# Substitutions in a nanobody against a YybH family protein

The target was a YybH family protein from Alphaproteobacteria.

Target sequence: MPLMVKDIGPTEDVEAIRNQRRGWKDAFVAKNVEQILSYYAPGDELVSYDIMPPLEYSGLDVYRESWKNFFGAFEGSPGMDNKDLQVKCSGDIAFATNLIRLHGKMSGHDVSMWLRETCCMRKIDGKWLLVHDHVSVPMDLSNGMALTGLTPT

Starting nanobody (both chains numbered sequentially): QVQLQESGGGLVQAGDSLRLSCTTSGSTLSSYAMGWFRQAPGEEREFGASITRDGSTNYADSVKGRFTISRDNAKNTVYLQMNSLKAEDTAVYYCAAGYEFPESRAIFGGYWGQGTQVTVSS

Predicted starting complex, target first:
């Protein structure tokens, strides 16, 4: 049975958001920090939740530094795959959900792990810009350990 | 939250040795994999060396055999012993604290020191 994609909202807005998600991924693969930040709302509107401390990043300045540090750990290009991207938008508010696979070589080791991603966006001056994103993995409550080895079914 | 402070950088001549230190605070060193990275002017930050909580080490090819990473959990300190230094080793050196995955792998991100300059003159 084919996978059903459940986008909601005007076709033009959904297409723009899907294009933005592709552009963001291309910037990530290129380790292009300034291009990544260009997909985010200007000023201090951004709040980002990553899988690693700190509990949150608030605003672009700290977020820029976090990306520089993150990319500093990769040897060569990092990779990102995605599965089940869904876009829902109405007016100037949108969110997108998917599973993403982060992969690459870090500190001499090949890594591959699937994460849950939610992106929240506003349409600002005709552009869909991120105001929030969140990545996570499940946790085993019996021992407090992150479950980094799960894969999509 | 772990806080990191590097020390021990400076100006040395090619062939010399230098030992960098990184002291942790806010949390115990024994909870983290630790690493040393470096960044030369105009270049991307590059992996140098890492050490897991149980003491397993890994090195970039460019420093293997010349650099040694070690840790002293009682002093909350990680060291990078750099021998046979070359002009190409000139960089800002950063300490990082990381997390181990179940496959004995380390991921670094979020916890970095401010860096210490190492300059190797010929």
């Amino acid at each position: 049975m084919p996978l059903m994609v459940k986008d909601i909202g005007p076709t033009e807005d959904v297409e723009a958001i899907r294009n933005q998600r592709r552009g963001w991924k291309d910037a990530f693969v290129a380790k292009n920090v300034e291009q990544i930040l260009s997909y985010y709302a200007p000023g201090d509107e951004l709040v980002s939740y990553d899988i690693m401390p700190p509990l949150e990043y608030s605003g672009l300045d700290v977020y820029r530094e976090s990306w520089k540090n993150f990319f500093g750990a990769f040897e060569g290009s990092p990779g990102m795959d995605n599965k089940d991207l869904q876009v829902k938008c109405s007016g100037d508010i949108a969110f997108a959900t998917n599973l993403i696979r982060l992969h690459g070589k870090m500190s001499g080791h090949d890594v591959s792990m699937w994460l849950r991603e939610t992106c929240c966006m506003r349409k600002i001056d005709g552009k869909w810009l991120l105001v929030h994103d969140h990545v996570s993995v499940p946790m085993d409550l019996s021992n407090g350990m992150a479950l980094t080895g799960l894969t999509p079914t | 939250q772990v806080q990191l402070q590097e020390s021990g950088g400076g100006l040395v001549q090619a062939g010399d040795s230098l030992r960098l230190s990184c002291t942790t605070s806010g949390s115990t060193l024994s909870s983290y994999a630790m690493g040393w990275f470096r960044q030369a002017p105009g270049e991307e930050r590059e992996f140098g060396a890492s050490i897991t909580r149980d003491g397993s080490t890994n090195y970039a090819d460019s420093v293997k055999g010349r650099f040694t990473i070690s840790r002293d959990n009682a002093k909350n300190t990680v060291y990078l012993q750099m021998n046979s230094l070359k002009a190409e080793d000139t960089a800002v050196y950063y300490c990082a604290a990381g997390y181990e995955f179940p496959e004995s792998r380390a991921i670094f991100g979020g916890y970095w020191g401010q860096g210490t300059q190492v300059t190797v003159s010929s």

The structures and binding effects below were all computed, so they are plausible estimates rather than measurements.

## Trial 1: R105Y

R105, in the nanobody's CDR3, lay against H109 on a target strand. Replacing it with tyrosine left the ranking about the same, and the starting sequence remained the working design.

Y105 kept the H109 contact and also reached target V111. An aromatic ring can cover a histidine much as the long arginine side chain can, so this was probably an even exchange in which the positive charge mattered little.

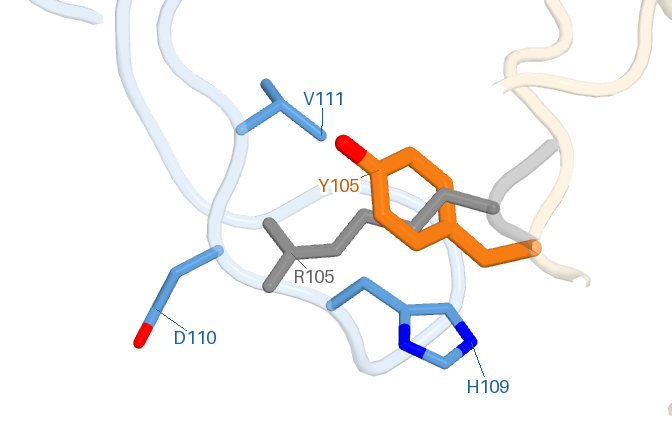
R105Y near target H109, D110 and V111, with the old side chain in gray, the new one in orange and target residues in blue, as in all the close-ups. Throughout, dashed lines are the polar contacts of just the one model drawn; a bond that most other predictions lack is treated as absent in the text.

## Trial 2: F101W

F101, also in CDR3, rested on T148 in a target loop. Tryptophan here was expected to leave affinity essentially unchanged and was not kept.

The larger ring packed against target V111 and M113 instead of T148. Those hydrophobic residues are reasonable partners for an indole, but moving from one patch to another apparently brought no net gain.

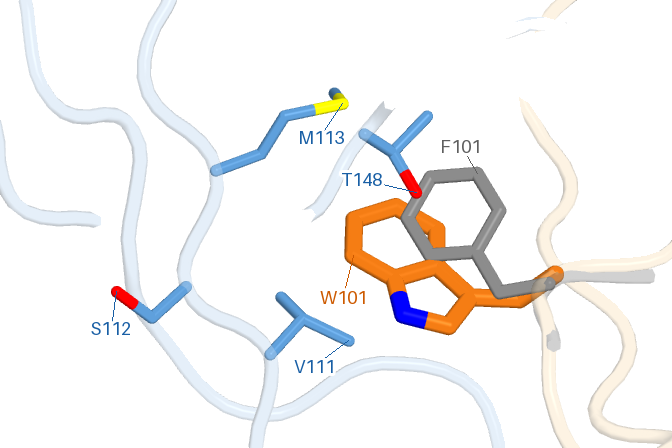
F101W with target V111, S112, M113 and T148.

## Trial 3: Y111V

The nanobody's Y111, at the end of CDR3, packed against target P53. The valine variant ranked about level with the working design, which stayed as it was.

The shorter side chain had no consistent contact with the target. Aromatic rings often stack well on proline, but losing this pairing cost nothing evident, suggesting that it contributed little.

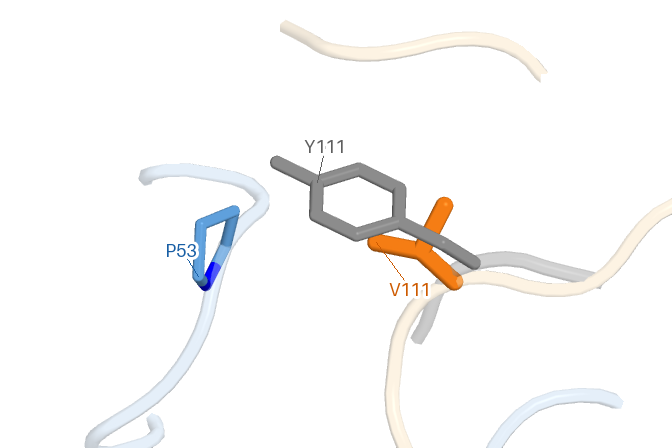
Y111V beside target P53.

## Trial 4: A106I

A106 in CDR3 only grazed target S107 and H109. Changing it to isoleucine was expected to reduce affinity, so alanine stayed.

The variant could not be placed on the target with confidence, leaving no new contacts to interpret. One possibility is that a bulky, β-branched side chain disturbed the shape of the loop. Light contact with the target does not necessarily mean that a position has room to spare.

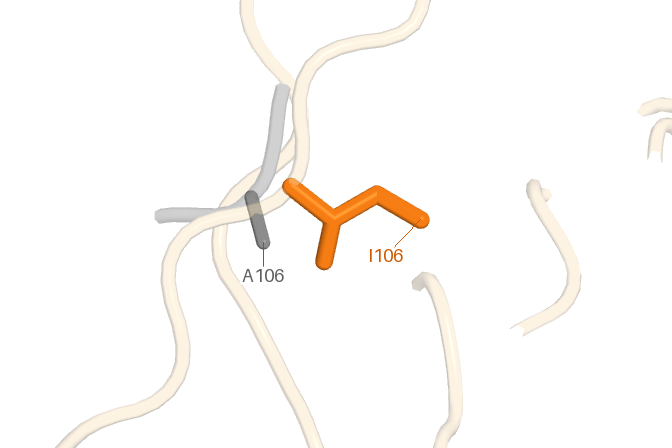
A106I, with no target residue near enough to be drawn.

## Trial 5: Y99W

Y99 in CDR3 sat against the target's loop residues M52 and P53. With tryptophan in its place, the ranking hardly moved, and the working design kept its tyrosine.

W99 touched the same residues. Methionine and proline both offer nonpolar surfaces to a flat ring, and either aromatic seemed adequate to cover them.

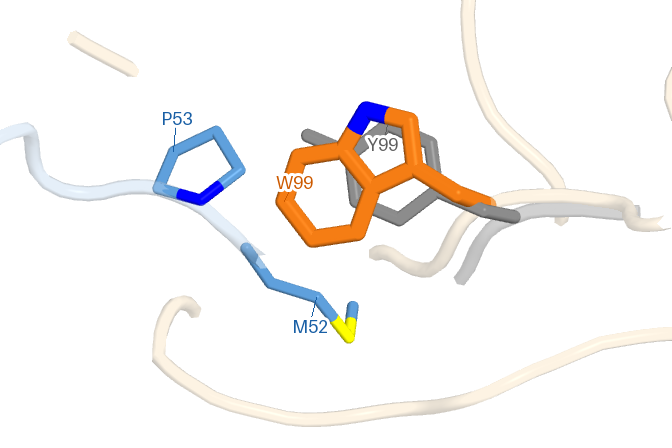
Y99W against target M52 and P53.

## Trial 6: R105S

This trial returned to the nanobody's R105, which packed on target H109, and shortened it to serine. No real change in affinity was expected, and the substitution was set aside.

S105 hydrogen-bonded to H109. Elsewhere, the nanobody's F101 shifted from target T148 to V111, and its F108 lost contact with target S107. Since arginine, tyrosine and serine all ranked alike, position 105 appeared able to meet the histidine through either packing or a polar contact.

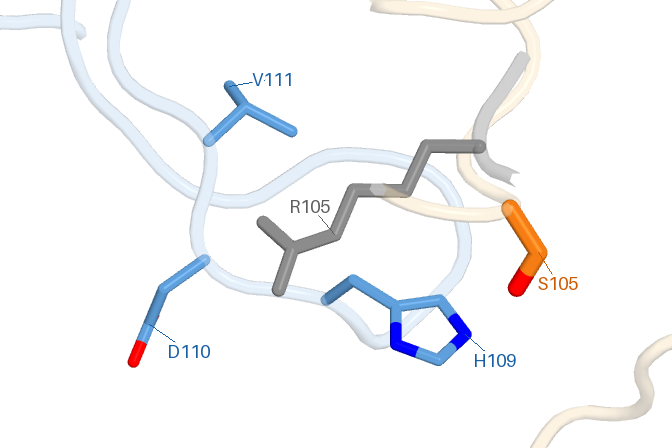
R105S with target H109, D110 and V111.

## Trial 7: A106P

The nanobody's A106, in light contact with target S107 and H109, was next changed to proline. This ranked worse than the working design and was dropped.

As with isoleucine, no reliable binding arrangement emerged. Proline restricts the backbone and removes its amide hydrogen, while isoleucine adds bulk close to it. The shared explanation may be that CDR3 needed a small, undemanding residue here, though there were no contacts to confirm it.

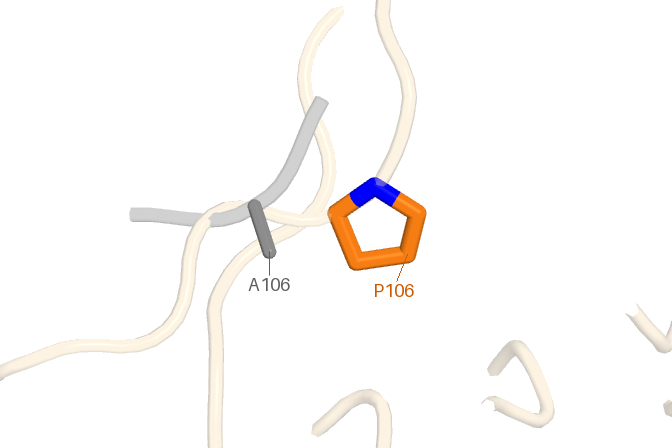
A106P, with no target residue within drawing range.

## Trial 8: F101Q

The nanobody's F101, whose ring lay on target T148, was replaced with glutamine. The variant ranked far better and became the working design.

Q101 hydrogen-bonded to the backbone of target S112 and T148 while packing against M113 and T148. Further along CDR3, the backbone of S104 gained a hydrogen bond to target H109, and I107 gained packing and a backbone hydrogen bond with target S107. Some nanobody packing disappeared: R45 on target G72, I107 on M52, and F108 on S107.

The likely reason was that this site offered backbone polar groups, which a glutamine amide could satisfy and neither phenylalanine nor tryptophan had engaged. That anchor may have helped the rest of the loop settle along the target strand.

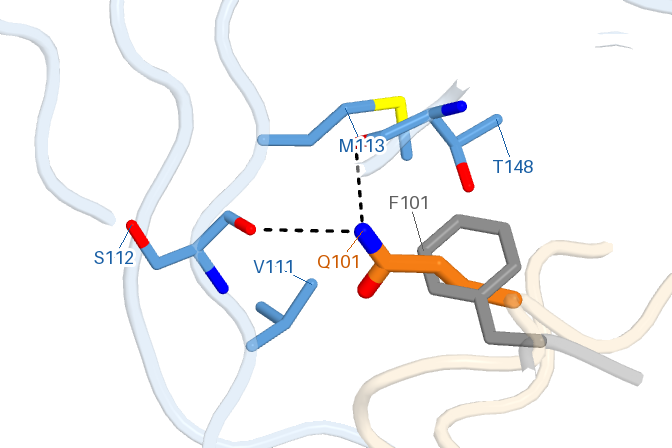
F101Q among target V111, S112, M113 and T148.

## Trial 9: E103G

In the working design, E103 of CDR3 hydrogen-bonded to target T148 and to the backbone of G149, and also packed against G149. Glycine at this position was expected to reduce affinity greatly, so glutamate was retained.

The modelled complex was too uncertain to read. Glycine removed the carboxylate that could accept those hydrogen bonds and probably made the loop more flexible as well. Either effect could have undermined the hold on this target loop.

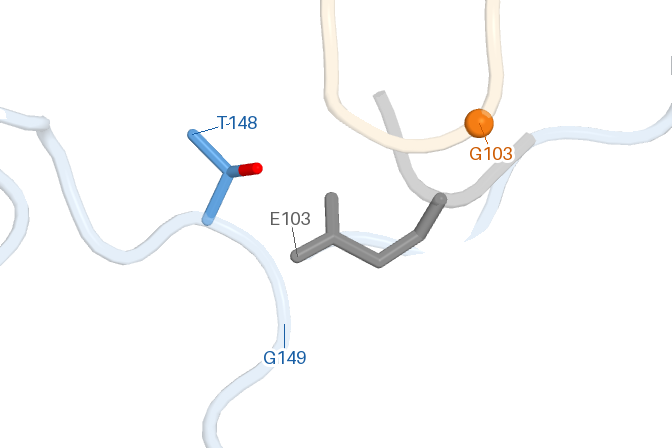
E103G near target T148 and G149, with the variant laid onto the earlier design's pose.

## Trial 10: S104E

S104 in CDR3 used its backbone to hydrogen-bond to target H109. The glutamate variant ranked far worse and was not carried forward.

Again there was no dependable pose. Because the original bond came from the backbone, glutamate could in principle have kept it. The longer side chain may instead have crowded the loop where it approached the target, and its charge may have been an added burden near target D110.

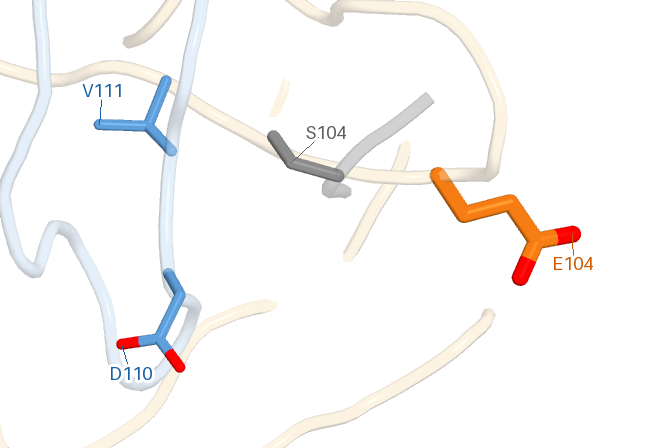
S104E near target D110 and V111, with the variant superimposed on the earlier design's pose.

## Trial 11: G110A

The backbone of G110 in CDR3 hydrogen-bonded to N69 on a target helix. Alanine was expected to enhance affinity, and it joined F101Q in the working design.

A110 made the same bond and added no new contact, so the contacts did not explain the gain. Alanine permits fewer backbone conformations than glycine, and it may have held the loop closer to its bound shape.

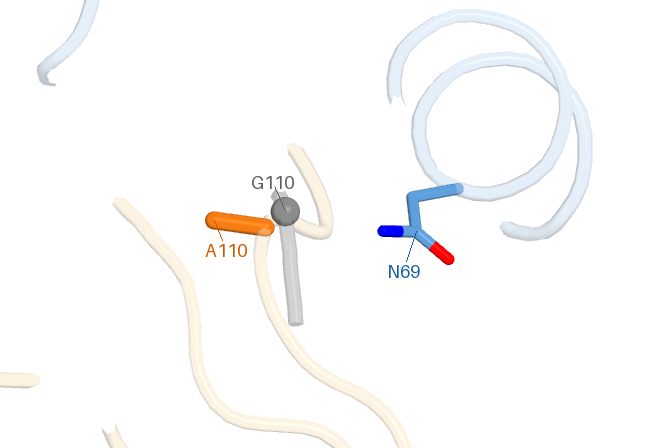
G110A beside target N69.

## Trial 12: F108Y

In the working design, F108 of CDR3 sat among target M52, F70, L102, M106, V111 and M113. Adding a hydroxyl to make tyrosine gave a variant that ranked worse, and phenylalanine stayed.

Y108 still touched M52, M106, V111 and M113, but no longer F70 or L102. These residues formed a hydrophobic pocket, where a hydroxyl would have to shed water with little compensation. The ring probably sat less snugly as a result.

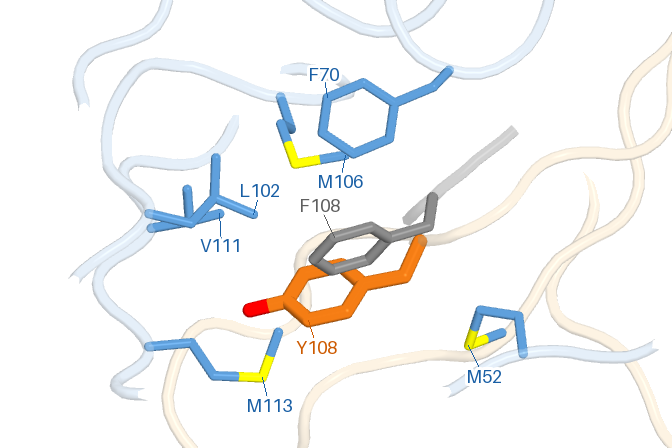
F108Y among target M52, F70, L102, M106, V111 and M113.

## Trial 13: S50T

The nanobody's S50, in CDR2, made only glancing contact with target S107 and H109. Threonine ranked much the same, leaving the working design unchanged.

T50 just brushed S107. It preserved a small, neutral side chain with a hydroxyl, and the extra methyl group apparently neither helped nor interfered.

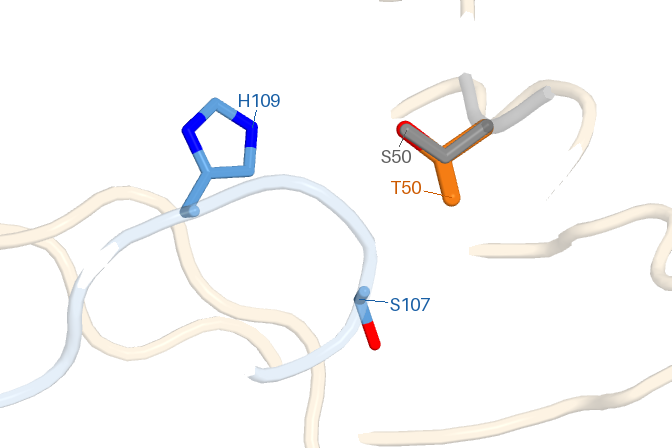
S50T near target S107 and H109.

## Trial 14: S104V

The nanobody's S104, with its backbone bond to target H109, was this time changed to valine. A large reduction in affinity was expected, and serine was kept.

V104 lost that bond and only skimmed target V111. The nanobody's Q101 lost its packing on M113 and its bond to the T148 backbone, while A106 came away from V111. New contacts from nanobody N58 to the target S107 backbone, P102 to M145, and I107 to M52 evidently did not compensate.

Since neutral valine and charged glutamate both fared so poorly, charge alone could not explain this position. More likely, the loop needed serine's small size, or perhaps its hydroxyl, to keep its neighbors aligned.

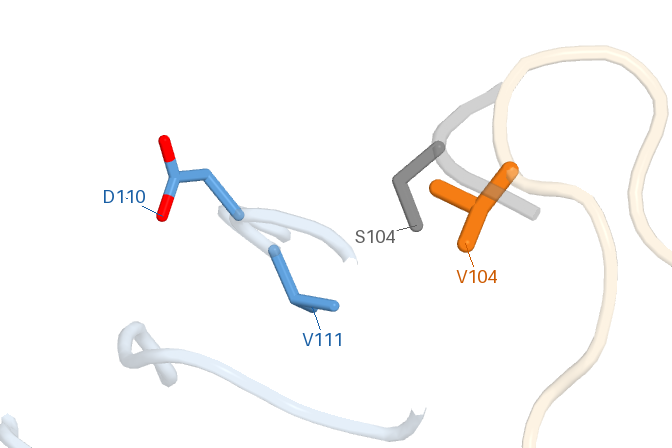
S104V with target D110 and V111.

## Trial 15: G109F

G109 in CDR3 lay at the edge of contact with target N69, F70 and A73. The phenylalanine variant ranked better and became the working design, alongside F101Q+G110A.

F109 itself made only faint contact with target M52, A73 and S107. The clearer changes were elsewhere. Framework R45 gained a hydrogen bond to target N69 and packing on G72, and N58 in CDR2 bonded to the target S107 backbone. Meanwhile, the nanobody's F37, F47 and N58 lost packing on target S107, G108 and H109, respectively.

The benefit was therefore probably indirect. Replacing glycine may have steadied CDR3 and adjusted how the framework met the target helix.

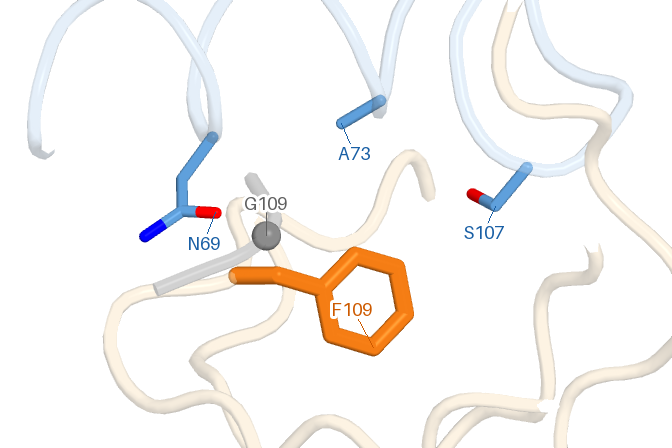
G109F near target N69, A73 and S107.

## Trial 16: F108R

The nanobody's F108, now packed against target M52, L102, M106, V111 and M113, was replaced with arginine. This was expected to reduce affinity sharply, and the working design stood.

R108 formed a salt bridge with the target's D50 and packed on M52, F70 and M106, but lost L102, V111 and M113. The nanobody's Y99 gained contact with M52, while Q101 lost its packing and hydrogen bond with target T148, and E103 lost its bond to the same residue.

The salt bridge presumably could not repay the cost of burying a charge and loosening the hold on T148. Together with tyrosine, this suggested that the pocket preferred a purely nonpolar side chain.

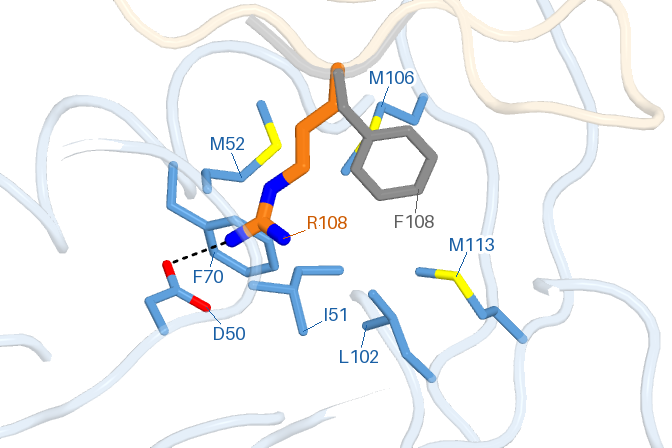
F108R among target D50, I51, M52, F70, L102, M106 and M113.

## Trial 17: S50D

The nanobody's S50, by now only brushing target S107, was changed to aspartate. The variant ranked far worse and was discarded.

The aspartate touched S107 just as lightly. However, the nanobody's F47 lost its packing on target E75, and I107 lost its backbone bond to S107, with only a new contact between E103 and target T148 in return. Since neutral threonine had been tolerated, the charge was the likely problem. A carboxylate may have been poorly solvated here or repelled by target E75.

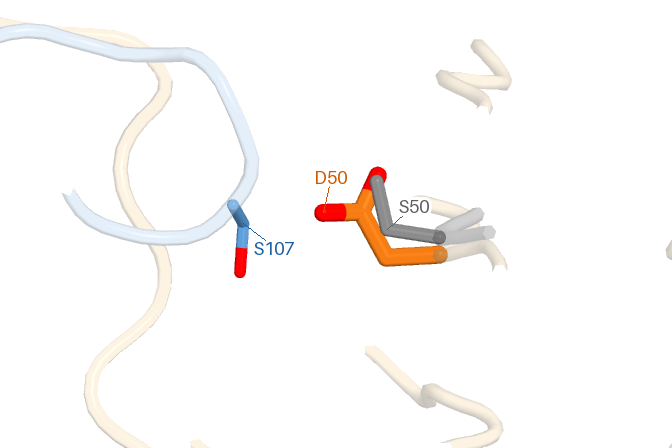
S50D in the nanobody beside target S107.

## The resulting design

The best design overall was F101Q+G109F+G110A. It ranked far better than the starting nanobody, and its interface was predicted with confidence.

Final sequence: QVQLQESGGGLVQAGDSLRLSCTTSGSTLSSYAMGWFRQAPGEEREFGASITRDGSTNYADSVKGRFTISRDNAKNTVYLQMNSLKAEDTAVYYCAAGYEQPESRAIFFAYWGQGTQVTVSS

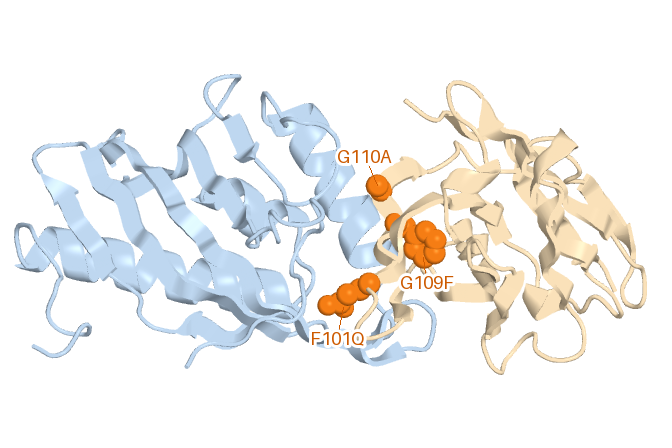
The final complex, with the target in pale blue, the nanobody in pale orange and the side chains that differ from the start as orange spheres.

## What the predictions favored against this target

CDR3 carried most of the modelled interface. The predictions favored phenylalanine at nanobody position 108, filling the pocket of target M52, L102, M106, V111 and M113. They also favored polar side chains at the target's T148–G149 loop: glutamine over an aromatic at nanobody position 101, and glutamate over glycine at 103.

Other preferences seemed to concern loop shape. The nanobody ranked best with small residues at S104 and A106, and with phenylalanine and alanine replacing the glycines at 109 and 110. Positions 99, 105 and 111 tolerated the substitutions tried without benefiting from them.

Around this core, nanobody I107 and N58 hydrogen-bonded with target S107. The framework added a salt bridge from E44 to target K31, packing of F47 on E75 and S107, and contacts from F37, R45 and W112 to the helix bearing N69, G72 and A73. These positions were never varied, so their preferences remained unknown.

The predictions argued against a hydroxyl or positive charge at nanobody position 108, larger side chains at 104, isoleucine or proline at 106, and a negative charge at 50, where a small neutral residue was favored.